Side-chain edits in a minibinder against NADPH-dependent 7-cyano-7-deazaguanine reductase

The target is a bacterial NADPH-dependent 7-cyano-7-deazaguanine reductase.

Target sequence: MKKEILEVFDNTFPGRDYTIEIVNPEFTSVCPITALPDFGTIIIRYIPDKSCVELKSLKYYFLEFRNAGIFYENITNTILDDLTSVLQPREMTVITQWKARGGITETVSVTWPQKQ

Starting binder, the first reference: MTEFERFMRRLRREYQAQLNALVEEARNEEDEAEEEEVFEAEFELEEFYRDLFDELQEEYDANN

A model of the two together, with the target as the first chain:
């Protein structure tokens, strides 16, 4: 499981809300339709509770997608599920940005917790 | 399959082979400074191929 790669460290300021933004501009996976590489930018914004994600483990976590034939929407939701399950943050948004074929661009955004 | 599609698939295989080799090298590197050099090479590889795939696809789409 890709999420088992993720490592965390303690949030030493749990008494206040602060936002951590992590940007990976070199995310790569495989298009499930064409089998050609997809290239994207991943943006993670979260407010930590007890744990913060360790960045080197996160880089290896993202690299585990490099051979996966997976739709952009599924990538975005999978990253959210994996990170929230490991970090249990107060809130998190995952945004992915893609340049699709033919000049079309796609941005996918998902937020945890979901509204009722 | 068109000659363009065949060429792009060959190019993708070359990209993936190089990327996989760099990831494996990084995982086997015990020295953090050397591991960072491998990540720099991985970053450069991804930028090169991202630009190349984009340019080739855009040029093909403009002519077809």
């Amino acid at each position: 499981m890709k999420k088992e790669i993720l490592e965390v460290f303690d949030n030493t300021f749990p008494g206040r809300d602060y936002t951590i933004e992590i940007v990976n501009p070199e995310f790569t996976s495989v298009c499930p339709i064409t089998a050609l590489p997809d290239f994207g930018t991943i943006i993670i914004r979260y407010i930590p509770d007890k744990s913060c994600v360790e960045l080197k483990s996160l880089k290896y976590y993202f690299l585990e997608f490099r051979n996966a034939g997976i739709f952009y929407e599924n990538i975005t939701n999978t990253i959210l599920d994996d990170l929230t399950s490991v970090l249990q943050p107060r809130e998190m948004t995952v945004i992915t940005q893609w340049k699709a074929r033919g000049g079309i661009t796609e941005t996918v955004s998902v937020t945890w917790p979901q509204k009722q | 399959m068109t000659e363009f599609e065949r060429f792009m698939r060959r190019l993708r295989r070359e990209y993936q082979a190089q990327l996989n080799a760099l990831v494996e090298e990084a995982r086997n590197e015990e020295d953090e400074a050397e591991e960072e050099e491998v990540f720099e090479a991985e970053f450069e590889l991804e930028e090169f191929y991202r630009d190349l795939f984009d340019e080739l696809q855009e040029e093909y789409d403009a002519n077809n």

All structures and binding effects here are computed, and none has been measured.

Trial 1 changes L to F at position 19 and F to G at position 43. The binder bearing these edits is predicted to fall far short of the reference, so neither is kept. In the reference, binder L19 on the first helix rests against target R66, and binder F43 on the second against target E26. The variant cannot be placed reliably on the target, so its contacts are unknown. A ring may crowd position 19, or glycine may cost packing and helix stability.

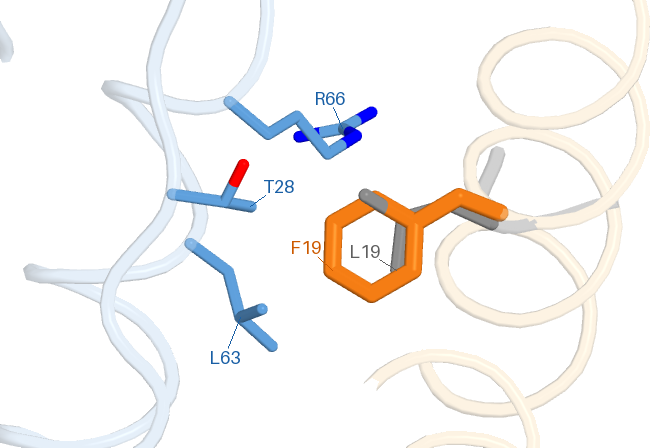
L to F at position 19, with the old side chain gray, the new one orange, and target T28, L63 and R66 blue. These views use one predicted model apiece and draw its polar contacts as dashes; the discussion ignores those that don't recur across predictions.

Trial 2 changes E to I at position 46. The variant is predicted to bind more tightly and becomes the reference. Binder E46, on the second helix, lies against target E26 and T28, putting negative charges side by side. Binder I46 touches target E26 and F39 without that repulsion. Relief of the charge conflict and added nonpolar contact probably explain the gain, even though binder E35 stops packing against target Y60.

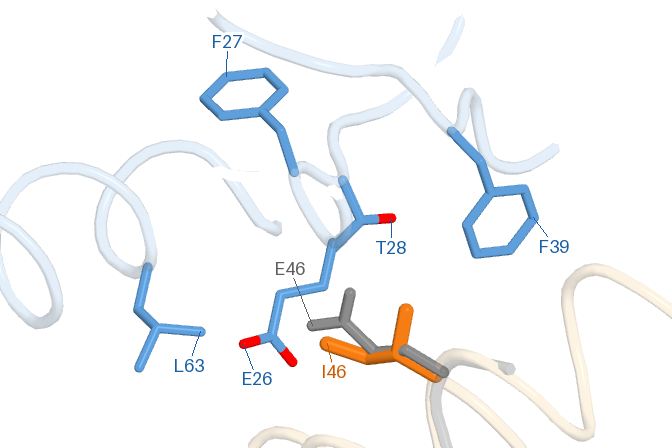
E to I at position 46, with target E26, T28 and F39.

Trial 3 changes D to E at position 54 and Q to Y at position 57. The computed verdict is steady binding, and the reference stays. Either acid at position 54 only grazes target K99. Binder Q57 leans on target R101, while the tyrosine also meets target L36 and hydrogen bonds to target R101 and the P37 backbone. Binder R12 gains contact with target V30 as well. The contacts do not explain why these additions bring no benefit.

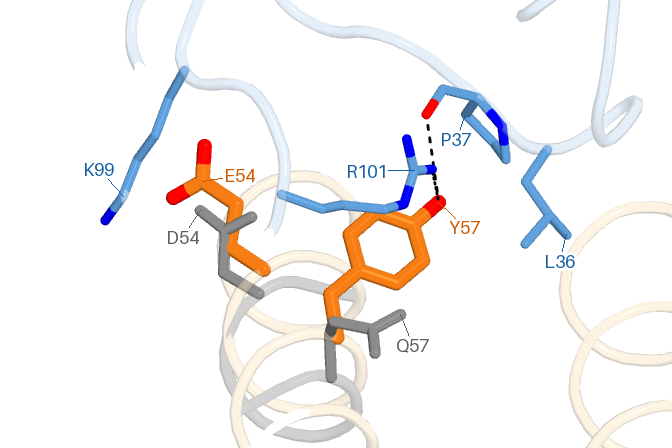
Q to Y at position 57 and D to E at position 54, with target L36, P37, K99 and R101.

Trial 4 changes E to V at position 24. With valine installed, the design is expected to be an equivalent binder, and the edit is left behind. Binder E24, on the first helix, only brushes target R66, and valine makes no lasting contact, so there seems little to lose here.

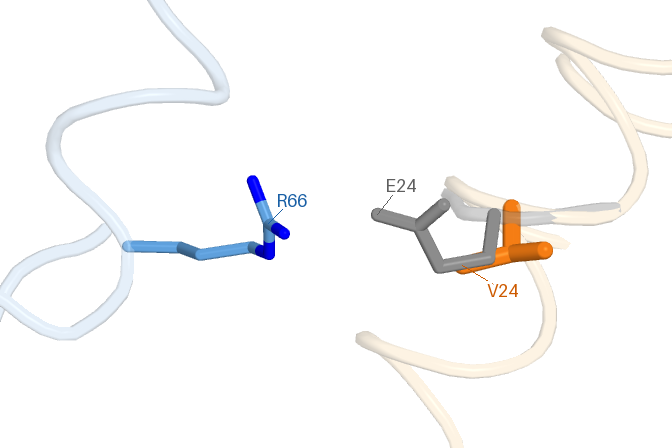
E to V at position 24, with target R66.

Trial 5 changes R to H at position 9. Predicted affinity rises, making this the new reference. Binder R9, early in the first helix, hardly reaches target T34 and L36. Histidine hydrogen bonds to the backbone of target T34 and settles against target A35 and L36. Its compact ring probably suits this junction of loop and strand better than a long, flexible arginine.

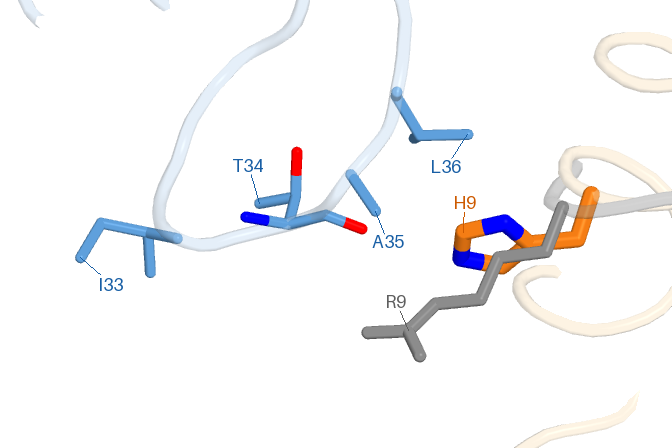
R to H at position 9, with target T34, A35 and L36.

Trial 6 changes E to R at position 44. The edited binder is predicted to hold the target about as well as the reference, which is retained. Neither side chain at this second-helix position engages the target consistently, which likely explains why reversing the charge matters little.

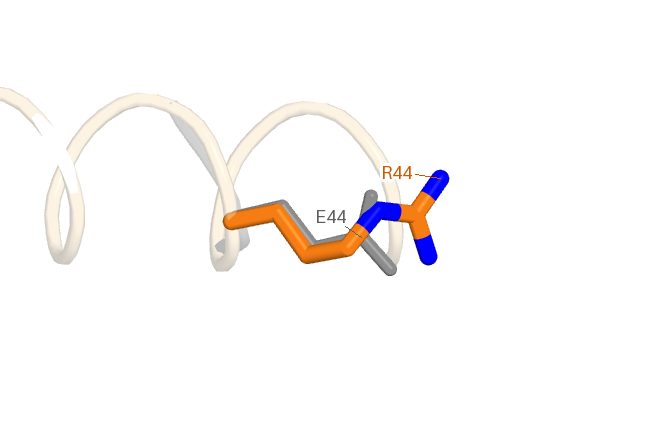
E to R at position 44, with no target residue near enough to draw.

Trial 7 changes R to F at position 12 and R to P at position 50. This binder is predicted to underperform the reference by a wide margin and is set aside. Binder R12 hydrogen bonds to the backbone of target A35 and lies along target L36 and P37, whereas phenylalanine meets target P37 and F39. Position 50 still touches target F39, but the binder shifts, and its H9 loses the bond to target T34. Proline may distort the second helix, or the new ring may displace the first.

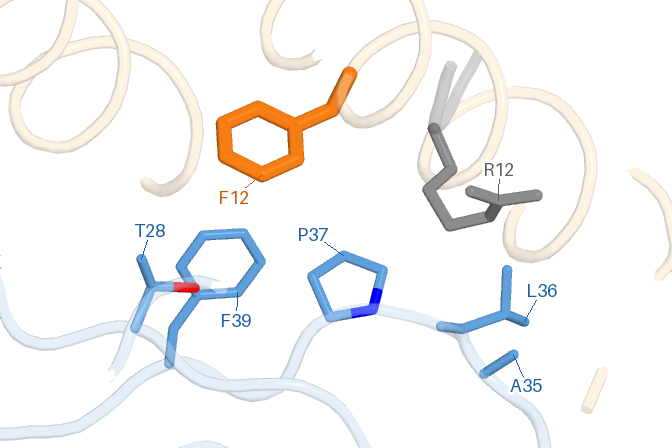
R to F at position 12, with target A35, L36, P37 and F39.

Trial 8 changes M to Q at position 8 and F to H at position 53. Against the reference, modelled binding is far weaker, and both edits are dropped. Binder M8 covers target L36, and binder F53 covers target P37 and F39. The variant sits differently, with glutamine making no stable contact and histidine on target L36. Making both side chains more polar plausibly loosens the hold on this hydrophobic patch.

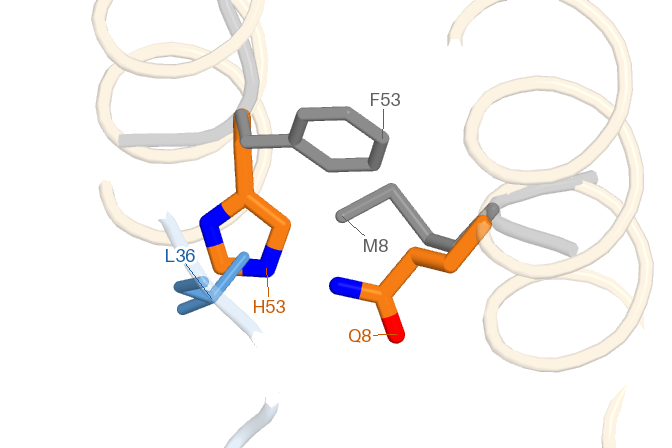
F to H at position 53 and M to Q at position 8, with target L36 and the old binder overlaid on the new pose.

Trial 9 changes R to V at position 12 and E to R at position 42. The computed verdict is worse binding, so the reference stands. Valine keeps contact with target L36 and P37 but gives up the bond to target A35. Binder E42 scarcely meets the target, while arginine forms a salt bridge with target E26 and touches target L63. Among other rearrangements, binder M8 leaves target L36 and binder E58 loses its salt bridge to target K99. Such losses may outweigh the gains, but neither edit can be blamed alone.

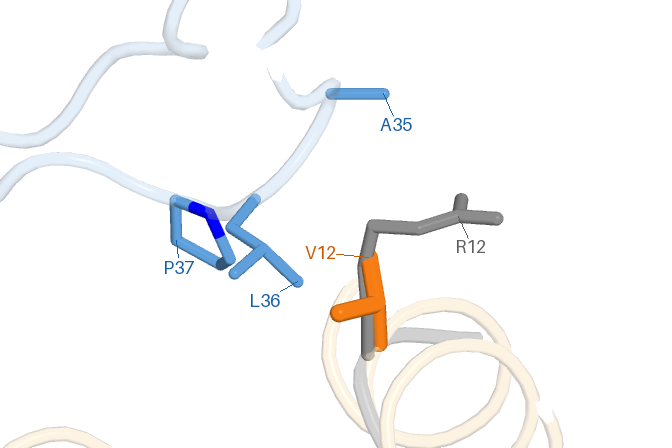
R to V at position 12, with target A35, L36 and P37.

Trial 10 changes Y to S at position 15. With serine installed, the design is expected to be a far inferior binder, so tyrosine stays. Binder Y15, in the middle of the first helix, hydrogen bonds to target T28 and lies against target P37 and F39. Serine holds none of these contacts, and binder Q57 and D61 also lose their contacts with target R101. Serine is probably too small to cover the patch.

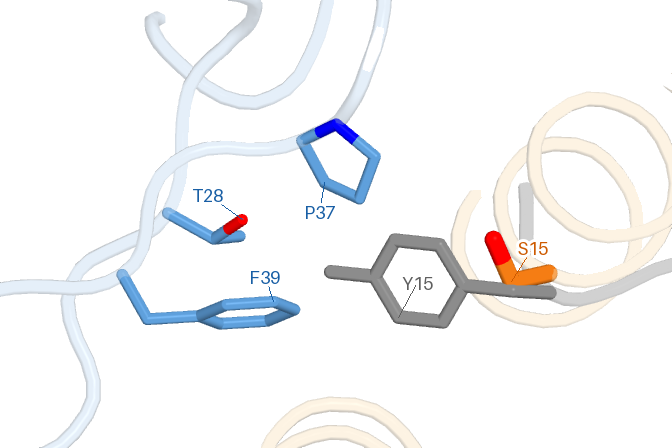
Y to S at position 15, with target T28, P37 and F39.

Trial 11 changes R to A at position 12. Computed affinity rises, and the edit joins the reference. Alanine retains only the contact with target P37, giving up target L36 and the backbone bond to target A35. The contacts do not account for the gain, though alanine's preference for helices may help. Since arginine is dispensable here, its removal alone is unlikely to explain trials 7 and 9.

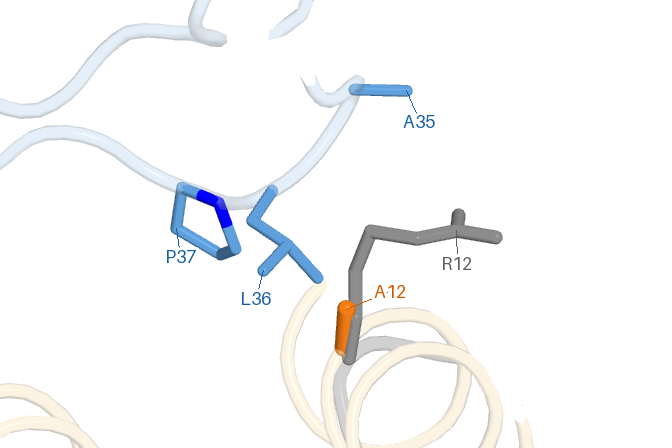
R to A at position 12, with target A35, L36 and P37.

Trial 12 changes E to I at position 42 and E to R at position 47. This binder is predicted to grip the target better than the reference and replaces it. The original glutamates, both on the second helix, make little or no contact. Now binder I42 rests on target L63, and binder R47 forms a salt bridge with target E26. Nearby, binder F39, F43 and I46 gain contact with target L63, K59 and T28, respectively. Hydrophobic packing and charge pairing may both help, but their shares cannot be separated.

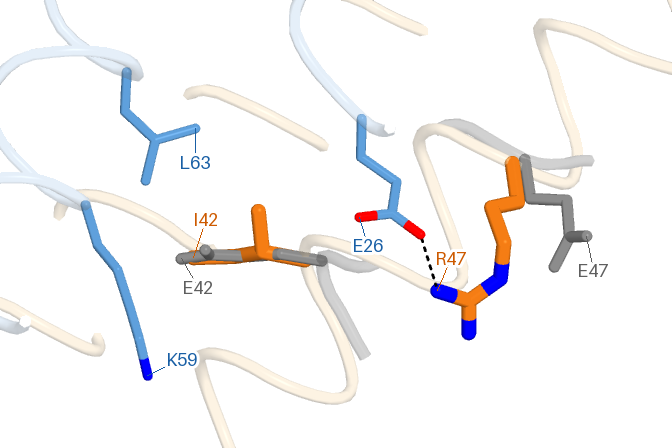
E to I at position 42 and E to R at position 47, with target E26, K59 and L63.

Trial 13 changes R to W at position 27. The binder bearing tryptophan is predicted to perform like the reference, and arginine stays. Both residues, at the end of the first helix, lie against target Y60. Tryptophan trades a salt bridge with target E64 for contact with target I5, apparently an even exchange.

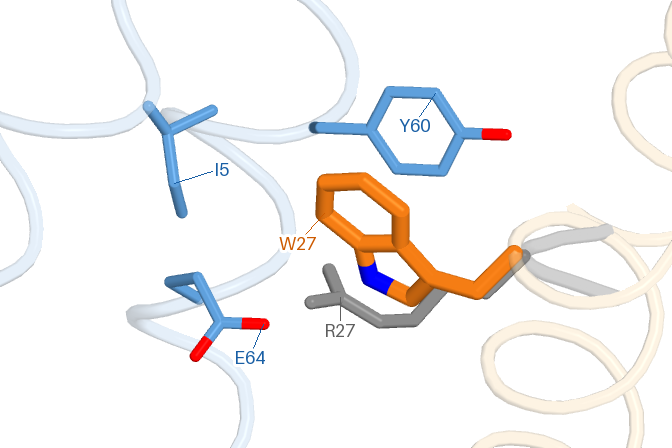
R to W at position 27, with target I5, Y60 and E64.

Trial 14 changes F to M at binder position 39. Variant and reference are modelled to bind about equally, so the edit is not kept. Phenylalanine spans K56, K59, Y60 and L63 on a helical face of the target, and methionine reaches all but K56. Binder R50 also gains a hydrogen bond to the backbone of target P25. A flexible hydrophobic chain seems able to stand in for the ring.

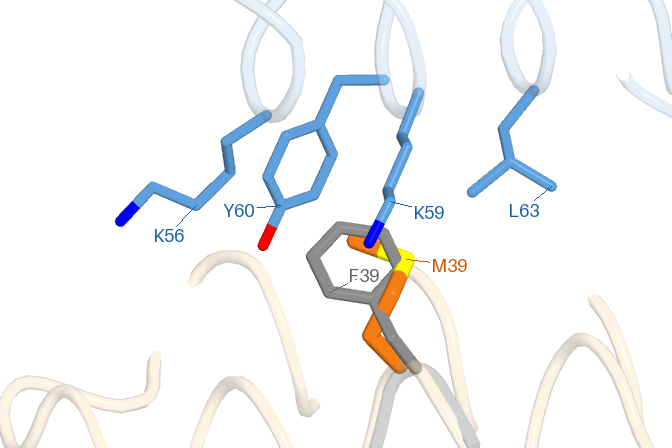
F to M at binder position 39, with target K56, K59, Y60 and L63.

Trial 15 changes Y to M at position 15. Predicted binding holds steady, and the reference is unchanged. Methionine lacks tyrosine's hydrogen bond to target T28 but lies against target T28, P37 and F39. Taken with the serine result, this suggests that nonpolar bulk matters more here than the hydrogen bond.

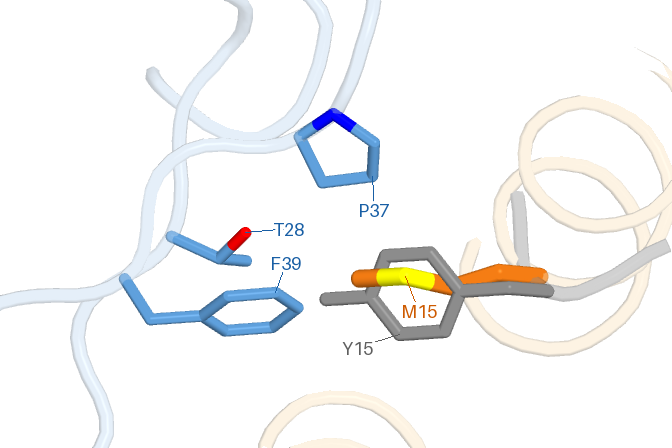
Y to M at position 15, with target T28, P37 and F39.

Trial 16 changes M to L at position 8. With leucine in place, an equivalent binder is expected, and methionine is retained. Both side chains reach from the first helix to target L36, which seems to accept either nonpolar partner.

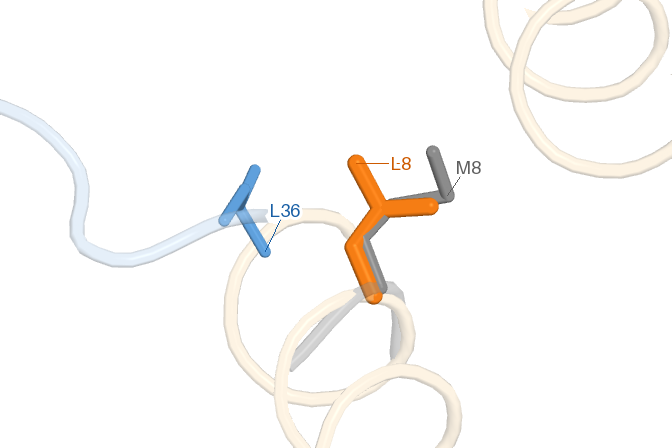
M to L at position 8, with target L36.

Trial 17 changes I to V at position 46. Computed affinity stays about level, and isoleucine remains. Both residues touch target E26, T28 and F39. This fits the inference from trial 2 that the site prefers a nonpolar side chain to an acid, with some latitude in size.

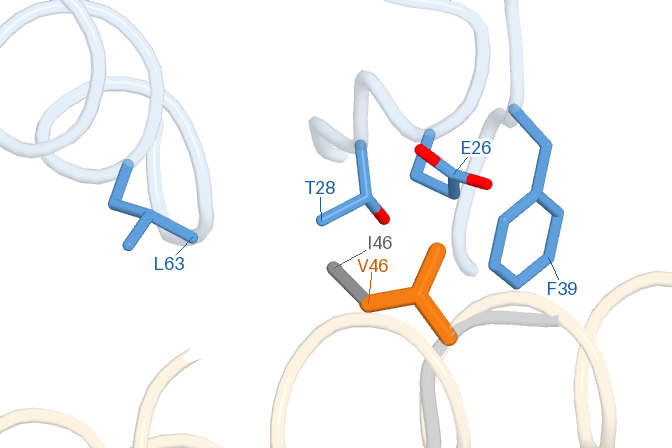
I to V at position 46, with target E26, T28 and F39.

The best design overall carries H9, A12, I42, I46 and R47, from trials 2, 5, 11 and 12, and is predicted to bind far better than the start.

Final sequence: MTEFERFMHRLAREYQAQLNALVEEARNEEDEAEEEEVFEAIFELIRFYRDLFDELQEEYDANN

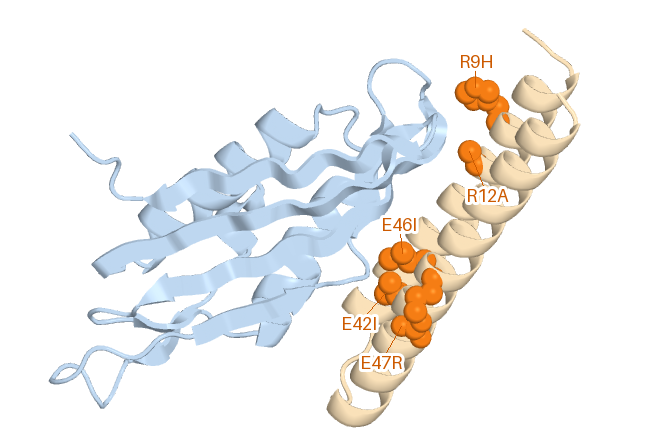
The whole final complex, with the target pale blue, the binder pale orange, and side chains that differ from the start as orange spheres.

Over target L36, P37 and F39, the predictions favor hydrophobic cover: tyrosine or methionine at binder position 15, methionine or leucine at 8, and probably phenylalanine at 53. Beside these, they favor histidine at 9, bonding to the target backbone, and a small alanine at 12. Around target E26 and L63, they favor isoleucine or valine at binder position 46, plus isoleucine at 42 and arginine at 47, tested only as a pair.

The target's helical face accepts phenylalanine or methionine at binder position 39 and arginine or tryptophan at 27. In the final model, binder E32, E35 and E36 pair with target K56 or K59, and binder L19, N20 and V23 meet target R66, though none is tested alone.

The predictions disfavor an acid at binder position 46 and a small polar residue at 15. Paired edits also suggest caution with glycine or proline inside the second helix and with polar replacements at 8 and 53. The edits tried at 24, 44, 54 and 57 bring no predicted gain, even where they add contacts.